Scientist: The target is a bacterial plasmid stabilization protein, and the binder is an antibody Fv. I'll call its chains HC and LC, each numbered straight through from its first residue. Here are the two starting points.
Target sequence: MNSAKFDPEAQAEFLSAVMYYEKCQEGLGRRFRLLVESAVQKIVESPFIYRTLKAPFRRYLLPKFPYSIIYSIEPDHIRIIAVAHNKRKPGYWSNRFQNLQKSSDK
Starting binder, heavy then light chain: VH: QVQLQQSGAELAKPGASVNLSCKASGYTFTKYVMHWVKQRPGQGLEWIGYIDLSLDIISYNQQFKDKATLTADKSSSTAYMQLSRLTYEDSSVYYCARPLSDEIKEMFAMGVWGTGTTVTVSS VL: DVLMTQIPLSLPVSLGDQASISCRSSQNLSQFEWFIFREWYLQKPGQSPKLLIYKVSNRASGVPDRFSGSGSGTDFTLKISRVEAEDLGVYYCFQGDVLSATFGSGTKLEIK

Predicted structure:
Amino acid sequence: MNSAKFDPEAQAEFLSAVMYYEKCQEGLGRRFRLLVESAVQKIVESPFIYRTLKAPFRRYLLPKFPYSIIYSIEPDHIRIIAVAHNKRKPGYWSNRFQNLQKSSDK
Amino acid sequence: QVQLQQSGAELAKPGASVNLSCKASGYTFTKYVMHWVKQRPGQGLEWIGYIDLSLDIISYNQQFKDKATLTADKSSSTAYMQLSRLTYEDSSVYYCARPLSDEIKEMFAMGVWGTGTTVTVSS
Amino acid sequence: DVLMTQIPLSLPVSLGDQASISCRSSQNLSQFEWFIFREWYLQKPGQSPKLLIYKVSNRASGVPDRFSGSGSGTDFTLKISRVEAEDLGVYYCFQGDVLSATFGSGTKLEIK
Repeated sequence: MNSAKFDPEAQAEFLSAVMYYEKCQEGLGRRFRLLVESAVQKIVESPFIYRTLKAPFRRYLLPKFPYSIIYSIEPDHIRIIAVAHNKRKPGYWSNRFQNLQKSSDK
Repeated sequence: QVQLQQSGAELAKPGASVNLSCKASGYTFTKYVMHWVKQRPGQGLEWIGYIDLSLDIISYNQQFKDKATLTADKSSSTAYMQLSRLTYEDSSVYYCARPLSDEIKEMFAMGVWGTGTTVTVSS
Repeated sequence: DVLMTQIPLSLPVSLGDQASISCRSSQNLSQFEWFIFREWYLQKPGQSPKLLIYKVSNRASGVPDRFSGSGSGTDFTLKISRVEAEDLGVYYCFQGDVLSATFGSGTKLEIK
């Protein structure tokens, strides 16, 4: 409940998006980073209120940027599966859940 | 073998410009960022900036934004740094450096360094 | 602008001593530890810098296990469990994010 963990691919997506927006406009990458951080805090505080996709996936739609945070609720943390541009193929991140599911099966 | 071969020493007058080169070999040049680092005689390291050839992004330390210009020639696998409006404080050794990997999460893990180019600014 | 302080500036040791070098930033850079790059470099006289530790605690290939890195938040530390002659030189911390980065001022590790 009190923490979020980013999948490695989600970390890379986030870092790349920060660099991209800063290239577009000085300071915009920093604003994007702050918005994602705020969104993750909101998800951790109220993980069940945001849109359910196909189970176990949920989506938080980021304000002001064409990005969504794809996450799942694990027994002891929130798993951030993707920092996904809204124009990418829906569900492109779905195989990531399977790769980490065995670590949660203890 | 991964190598970064830097150009030879430069002697320049105040107010001039110099163009330093860093030729890469032994890897796919366009997959990795290239960093530039300054070191004045007897002093510490200063990060100048990087050029990311895969994303076409250049980032500068604010202190060097009006001093250094980073470019690259992909066909010759060579990174360049132009230093403009030279002053005596620009007399330094300048290094190019590449990360250990092409992964963005390790882009500042500068594991491969050139041998440095000495720039001397004198009248 | 984030200020970074590296301490100590000079660290005299005897061979075999333990050594510890620290860097501190004036502000937390991110709530996500993986967003912030934190590295350690060694520069021996007349040589280019050499990467020792990246991403806080990962040893670069060929770096002896007597070197270790740790830290979180505003502070990170390099430790050398038993200083050897080949370890002498100037150590630099490095910190930043994909938008900007900086080196610490350096710590000269030298024989007492």
How does this design sit?

Colleague: Mostly against helical surface. No binding has been measured for anything we discuss; the structures and the effects are all computed. In the model, both chains share a greasy strip on the target. HC Tyr50, Leu55 and Ile57 in the second heavy loop gather on target Met19, joined by Met107 from the third. HC Ile104 reaches Ala12, Leu15, Ser16 and Met19. On the light side, Phe32, Trp34 and Phe35 in the first loop cover target Phe6, Phe14 and Leu15, while Val98 and Leu99 in the third loop sit over Val18. Polar contacts ring this patch: HC Lys65 forms a salt bridge with Glu26, the backbone of HC Asp56 hydrogen-bonds to Lys23, the backbone of LC Leu29 to Arg33, and LC Ser30 bonds to Glu37.

Scientist: Take the mutant HC Lys105→Tyr / LC Leu99→Glu. What do the old residues do?

Colleague: HC Lys105, in the third heavy loop, lies against target Gln11 and hydrogen-bonds to it. LC Leu99 nestles among Val18, Glu22 and Arg30. The double mutant ranks worse, so the working design stays as it is. Tyr105 keeps only a slight touch on Leu15. Glu99 actually gains polar contacts, a salt bridge with Arg33 and a hydrogen bond to the backbone of Arg30, but no longer packs on Glu22. One likely reason is that a charge suits this partly greasy spot less well than leucine, though the change at Lys105 may be to blame instead.

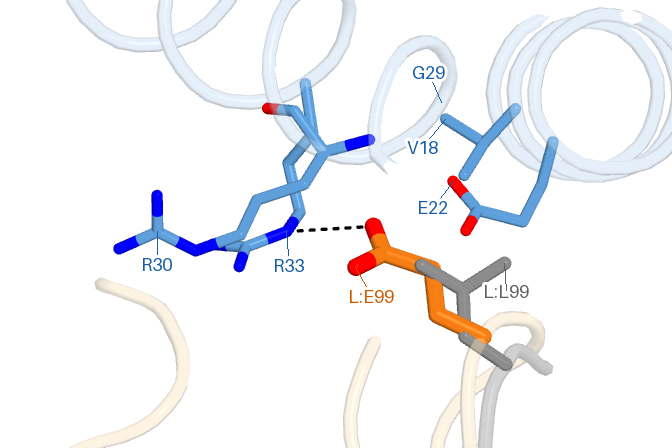
LC Leu99→Glu, with the old side chain in gray, the new one in orange and target residues Val18, Glu22, Gly29, Arg30 and Arg33 in blue. Dashes in these pictures mark polar contacts in a single prediction; a bond that most other predictions lack is treated as absent in the text.

Scientist: Next, two light-chain mutations in one mutant: Leu29→Ala / Asp97→Gly.

Colleague: Leu29 offers its backbone to target Arg33, and Asp97 just grazes Arg30. The pair is predicted to diminish binding, and by a large margin. The working design is kept. The model no longer settles on a reliable placement for the binder, so there are no new contacts to read. Both mutations trim side chains, and glycine also makes a loop more flexible; that may loosen the loops, but nothing here shows which mutation matters.

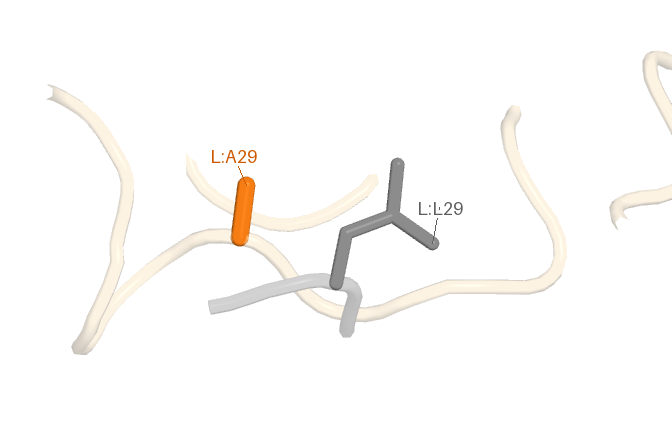
LC Leu29→Ala, laid onto the earlier design's pose, with no target residue close enough to be drawn.

Scientist: Now HC Tyr50→Phe / LC Phe35→Val. One removes a hydroxyl, the other an aromatic ring.

Colleague: HC Tyr50 packs on target Met19. LC Phe35 touches Phe14, Leu15, Val18 and Arg33. The calculation neither favors nor disfavors this mutant: it comes out about level, and the working design isn't replaced. Phe50 still covers Met19. Val35 holds on to Phe14 and Leu15 but lets go of Val18 and Arg33, while LC Asp97 picks up a salt bridge with Arg33 and LC Phe32 loses Phe14. Perhaps the new charge pairing offsets the smaller greasy contact.

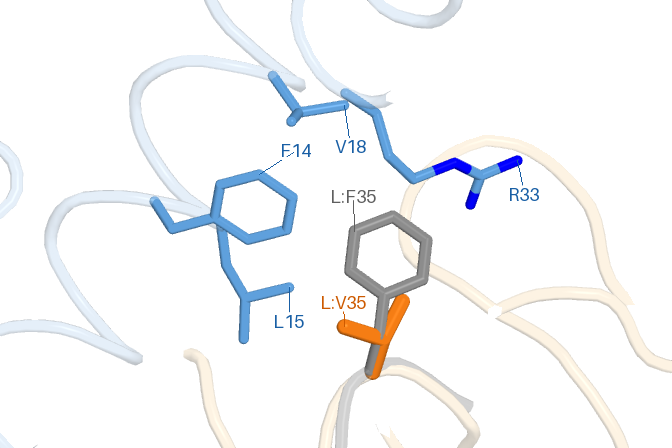
LC Phe35→Val, with target residues Phe14, Leu15, Val18 and Arg33.

Scientist: What about going larger at that light-chain position, with LC Phe35→Trp / Leu99→Gly?

Colleague: Phe35 has the four neighbors I just listed, and Leu99 rests on Val18, Glu22 and Arg30. By the model, this mutant is less likely to bind, and the working design carries on unchanged. Trp35 reproduces all of Phe35's contacts, whereas Gly99 has none that last. LC Asp97 gains a salt bridge with Arg33 and LC Val98 reaches Glu22, but across the interface HC Lys105 loses Gln11 and HC Asp56 loses its backbone bond to Lys23. Glycine has no side chain to fill the space leucine occupied, which probably contributes; the tryptophan can't be cleared, though.

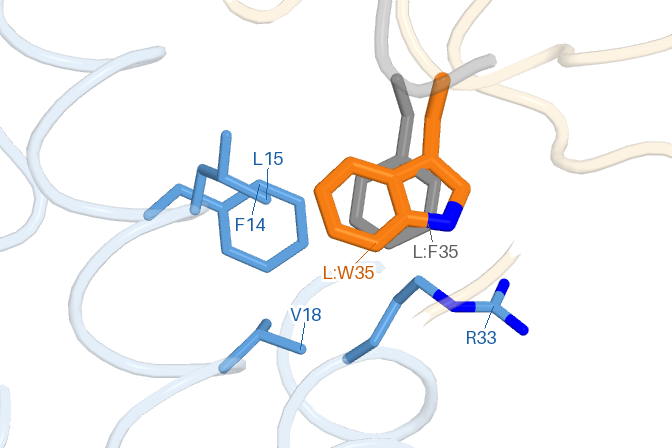
LC Phe35→Trp, with target residues Phe14, Leu15, Val18 and Arg33.

Scientist: Then HC Lys105→Phe / LC Trp34→Val.

Colleague: Lys105 is the residue on Gln11. Trp34 is one of the broadest contacts on the light side, spanning Phe6, Gln11, Phe14 and Leu15. The mutant is expected to hurt binding badly, and the working design remains. No trustworthy placement comes out of the model, so neither new residue can be assigned a contact. Valine is far smaller than tryptophan and would leave much of that greasy surface uncovered, a plausible cause, but the phenylalanine came along with it.

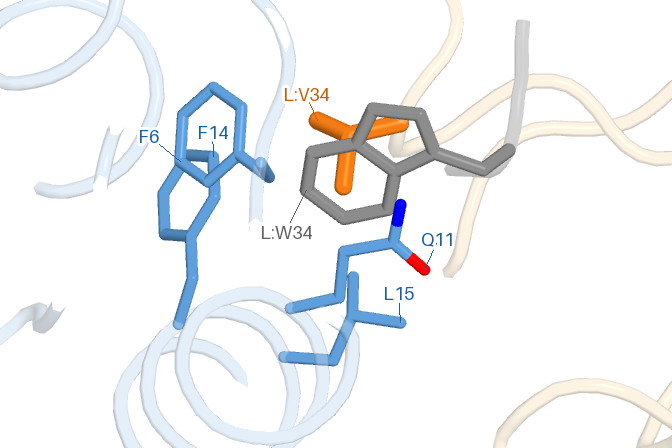
LC Trp34→Val, with target residues Phe6, Gln11, Phe14 and Leu15.

Scientist: Back to the third light loop: LC Asp97→Pro / Leu99→Ala.

Colleague: Asp97 makes only that glancing contact with Arg30; Leu99 is the one packed on Val18, Glu22 and Arg30. The calculation strongly disfavors the pair, and the working design holds. Again the predicted placement is unreliable. Proline is rigid and may force the loop into another shape, while alanine gives up most of leucine's bulk. Either could be responsible.

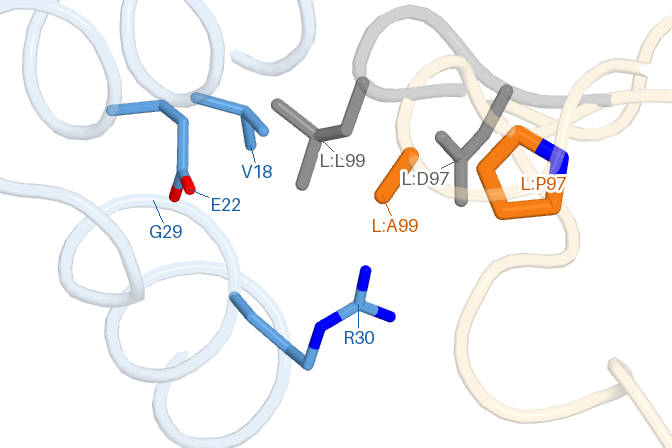
LC Leu99→Ala and Asp97→Pro, laid onto the earlier design's pose, with target residues Val18, Glu22, Gly29 and Arg30.

Scientist: Moving to the second heavy loop: HC Asp52→Tyr / Ile57→Phe, two aromatics at once.

Colleague: Asp52 hardly meets Met19, and Ile57 packs on Met19 and Lys23. The mutant ranks better, so it becomes the working design, with both mutations carried forward. Tyr52 now packs on Met19, and Phe57 covers Met19, Lys23 and also Glu22. HC Asp56 adds a salt bridge with Lys23. Large aromatic rings probably suit the exposed, greasy methionine better than an aspartate and a smaller isoleucine do, though the two mutations aren't separated.

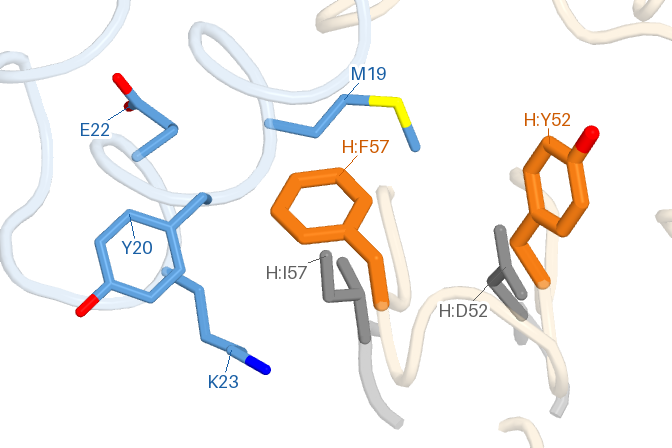
HC Ile57→Phe and Asp52→Tyr, with target residues Met19, Tyr20, Glu22 and Lys23.

Scientist: From that new working design, try HC Phe57→Ile / Ile104→Pro.

Colleague: Phe57 has the contacts just described. Ile104 sits among Ala12, Leu15, Ser16 and Met19. This mutant is predicted to diminish binding, and the working design keeps both its phenylalanine and its isoleucine. Ile57 drops Glu22, Pro104 retains little more than a brush with Met19, and the salt bridge from HC Asp56 to Lys23 disappears. Smaller greasy contacts at both positions would fit the result, without telling us how to divide the blame.

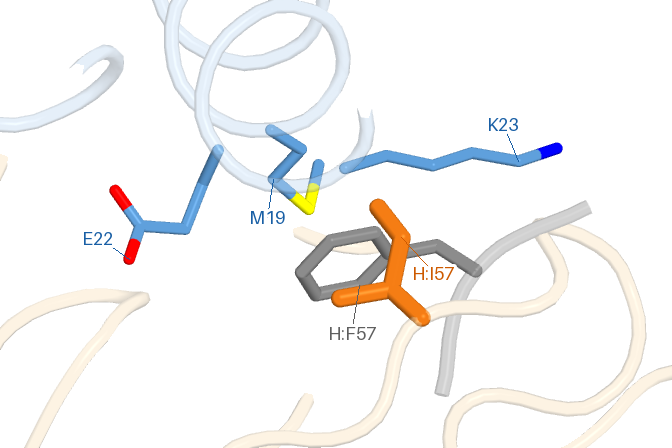
HC Phe57→Ile, with target residues Met19, Glu22 and Lys23.

Scientist: Now HC Leu55→Tyr / Lys105→Asn.

Colleague: Leu55 packs on Met19. In the current model, Lys105 has only light contact with Pro8, Gln11 and Leu15. The calculation favors this mutant, and both mutations join the working design. Tyr55 covers Ser16 as well as Met19, Asn105 hydrogen-bonds to Gln11, and HC Met107 again packs on Met19. A tyrosine can pack and still tolerate a polar neighbor such as serine, and a short, uncharged asparagine suits a polar glutamine. Those are reasonable inferences for the pair, not proof for either one.

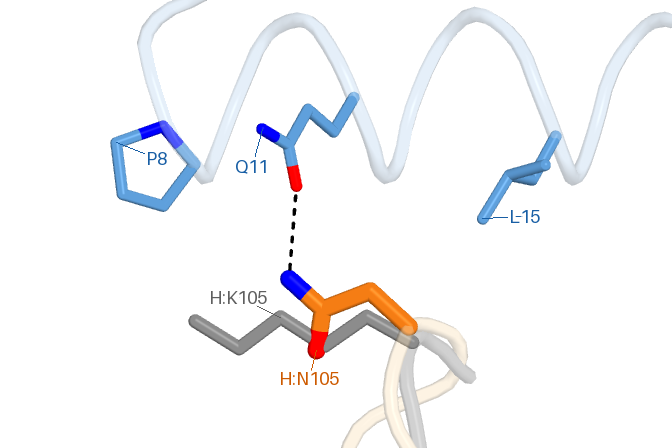
HC Lys105→Asn, with target residues Pro8, Gln11 and Leu15.

Scientist: And HC Ser101→Ile / Glu106→Tyr?

Colleague: Neither old residue has a lasting contact with the target. By the model, the mutant is more likely to bind, and it becomes the working design. Tyr106 packs on the target's own Lys106, and the side chain of HC Asn105 now hydrogen-bonds to the backbones of Pro8 and Ala12. Ile101 still touches nothing on the target. The tyrosine's new contact may help, but the contacts don't reveal what the isoleucine contributes.

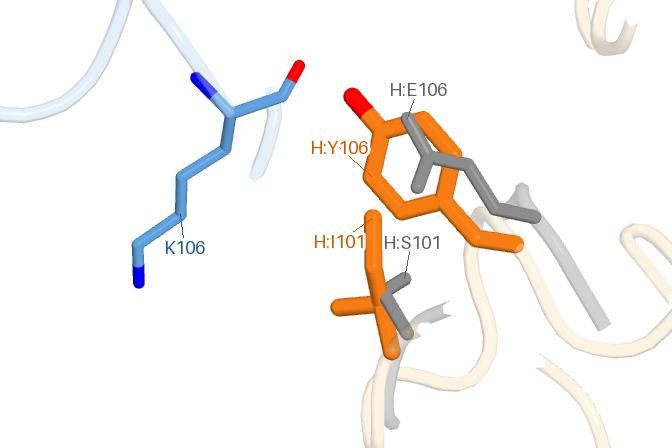
HC Glu106→Tyr and Ser101→Ile, with target residue Lys106.

Scientist: Suppose that tyrosine becomes a positive charge: HC Phe57→Ile / Tyr106→Arg.

Colleague: Phe57 covers Met19, Glu22 and Lys23; Tyr106 lies on target Lys106. The mutant ranks worse, leaving the working design in place. Ile57 again gives up Glu22. Arg106 finds a salt bridge with target Asp105 but no longer packs on Lys106. The smaller side chain at position 57 is one likely cost, as it also was alongside Ile104→Pro, yet the arginine could share in it.

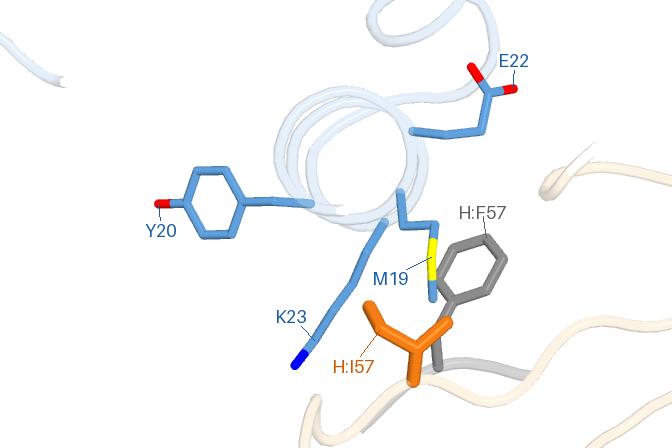
HC Phe57→Ile, with target residues Met19, Tyr20, Glu22 and Lys23.

Scientist: Here are two small trims: HC Glu103→Asp / LC Ala101→Gly.

Colleague: Neither old residue makes steady contact with the target. The prediction barely moves, so the working design isn't changed. Asp103 and Gly101 don't contact the target either. Elsewhere, LC Gln31 gains a hydrogen bond to Gln41, while LC Phe32 loses Phe6, Phe14 and Val36. The contacts don't explain why losing those leaves the ranking level.

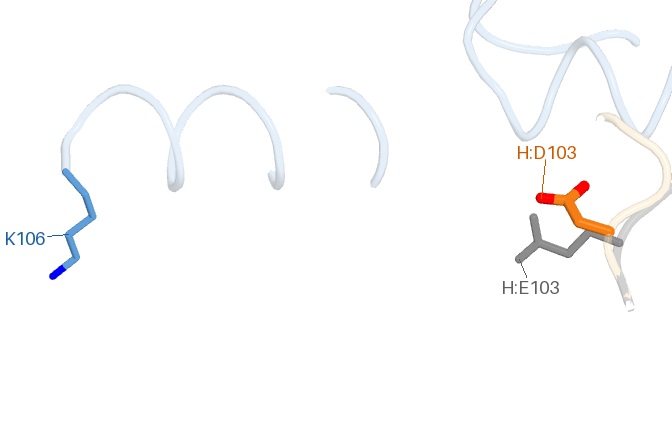
HC Glu103→Asp, with target residue Lys106.

Scientist: Then swap sizes within the light chain: LC Phe32→Leu / Leu99→Phe.

Colleague: Phe32 spreads over Phe6, Phe14, Val36, Glu37 and Val40. Leu99 now packs on Val18 and Glu22. This mutant is expected neither to help nor to hurt, and the working design stands. Leu32 keeps Phe6, Phe14 and Glu37 but not Val36 or Val40. Phe99 reaches further, adding Gly29 and Arg30. HC Asp56 loses its backbone bond to Lys23, and LC Val98 loses Leu15. A plausible reading is that bulk lost at one position is balanced by bulk gained at the other.

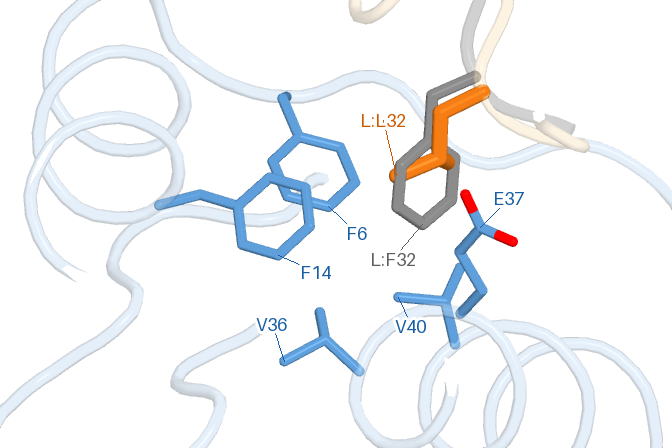
LC Phe32→Leu, with target residues Phe6, Phe14, Val36, Glu37 and Val40.

Scientist: Finally, replace two heavy-chain aromatics with leucine: HC Tyr52→Leu / Phe57→Leu.

Colleague: Tyr52 packs on Met19, and Phe57 on Met19, Glu22 and Lys23. The pair is predicted to diminish binding severely, so the working design keeps its aromatics. Leu52 has no steady contact. Leu57 shifts to Leu15, Ser16 and Met19, HC Tyr55 comes away from Met19, HC Asp56 loses its salt bridge with Lys23, and HC Ile104 loses Ser16. Leucine is greasy but lacks the broad, flat ring, which probably matters here.

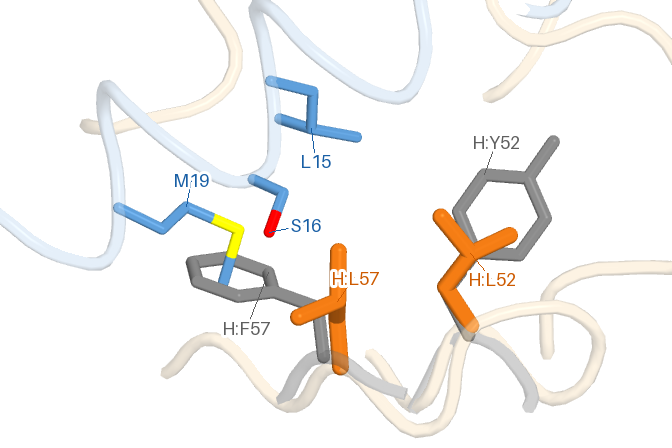
HC Phe57→Leu and Tyr52→Leu, the old binder laid onto the new pose, with target residues Leu15, Ser16 and Met19.

Scientist: So which design ends up best overall?

Colleague: The one carrying HC Asp52→Tyr, Leu55→Tyr, Ile57→Phe, Ser101→Ile, Lys105→Asn and Glu106→Tyr, with the light chain as it began. It ranks far better than the starting design, and its modelled interface is confident.
Best design, heavy then light chain: VH: QVQLQQSGAELAKPGASVNLSCKASGYTFTKYVMHWVKQRPGQGLEWIGYIYLSYDFISYNQQFKDKATLTADKSSSTAYMQLSRLTYEDSSVYYCARPLIDEINYMFAMGVWGTGTTVTVSS VL: DVLMTQIPLSLPVSLGDQASISCRSSQNLSQFEWFIFREWYLQKPGQSPKLLIYKVSNRASGVPDRFSGSGSGTDFTLKISRVEAEDLGVYYCFQGDVLSATFGSGTKLEIK

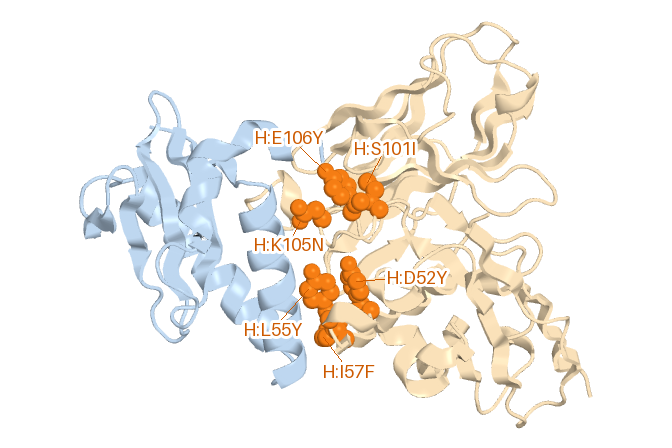
The whole final complex, with the target in pale blue, the binder in pale orange and the side chains that differ from the start as orange spheres.

Scientist: What does this target want from a binder, then?

Colleague: The predictions favor broad aromatic cover over Met19 from the second heavy loop. Tyrosine at HC 52 and 55 and phenylalanine at 57 all arrive in mutants that rank better. Isoleucine at 57 returns in two that rank worse, and leucine at 52 and 57 together is much worse. HC Tyr50 seems able to lose its hydroxyl. Isoleucine at HC 104 fills the greasy groove beside Ala12 and Leu15, and proline there looks risky.

At HC 105, a small polar asparagine is the better bet near Pro8, Gln11 and Ala12; tyrosine and phenylalanine appear only in losing pairs. At HC 106, tyrosine looks preferable to arginine, though that comparison also includes a change at 57.

On the light side, keep large greasy residues over Phe6, Phe14 and Leu15. Trp34 is best left alone. Position 35 appears to accept valine, while tryptophan gains no contacts. Position 32 may take leucine if 99 is phenylalanine. Position 99 wants a greasy side chain with some bulk: glutamate, glycine and alanine all occur in mutants that fare worse. Avoid glycine or proline at 97 and alanine at 29, with the caution that none was tried alone.

Around the rim, it makes sense to keep the polar partners: HC Asp56 for Lys23, HC Lys65 for Glu26, and LC Ser30 for Glu37. A new salt bridge alone is a poor guide, since the ones made by LC Glu99 and HC Arg106 both come in mutants that rank worse. Most of these mutations were paired, so the natural next step is to test them singly.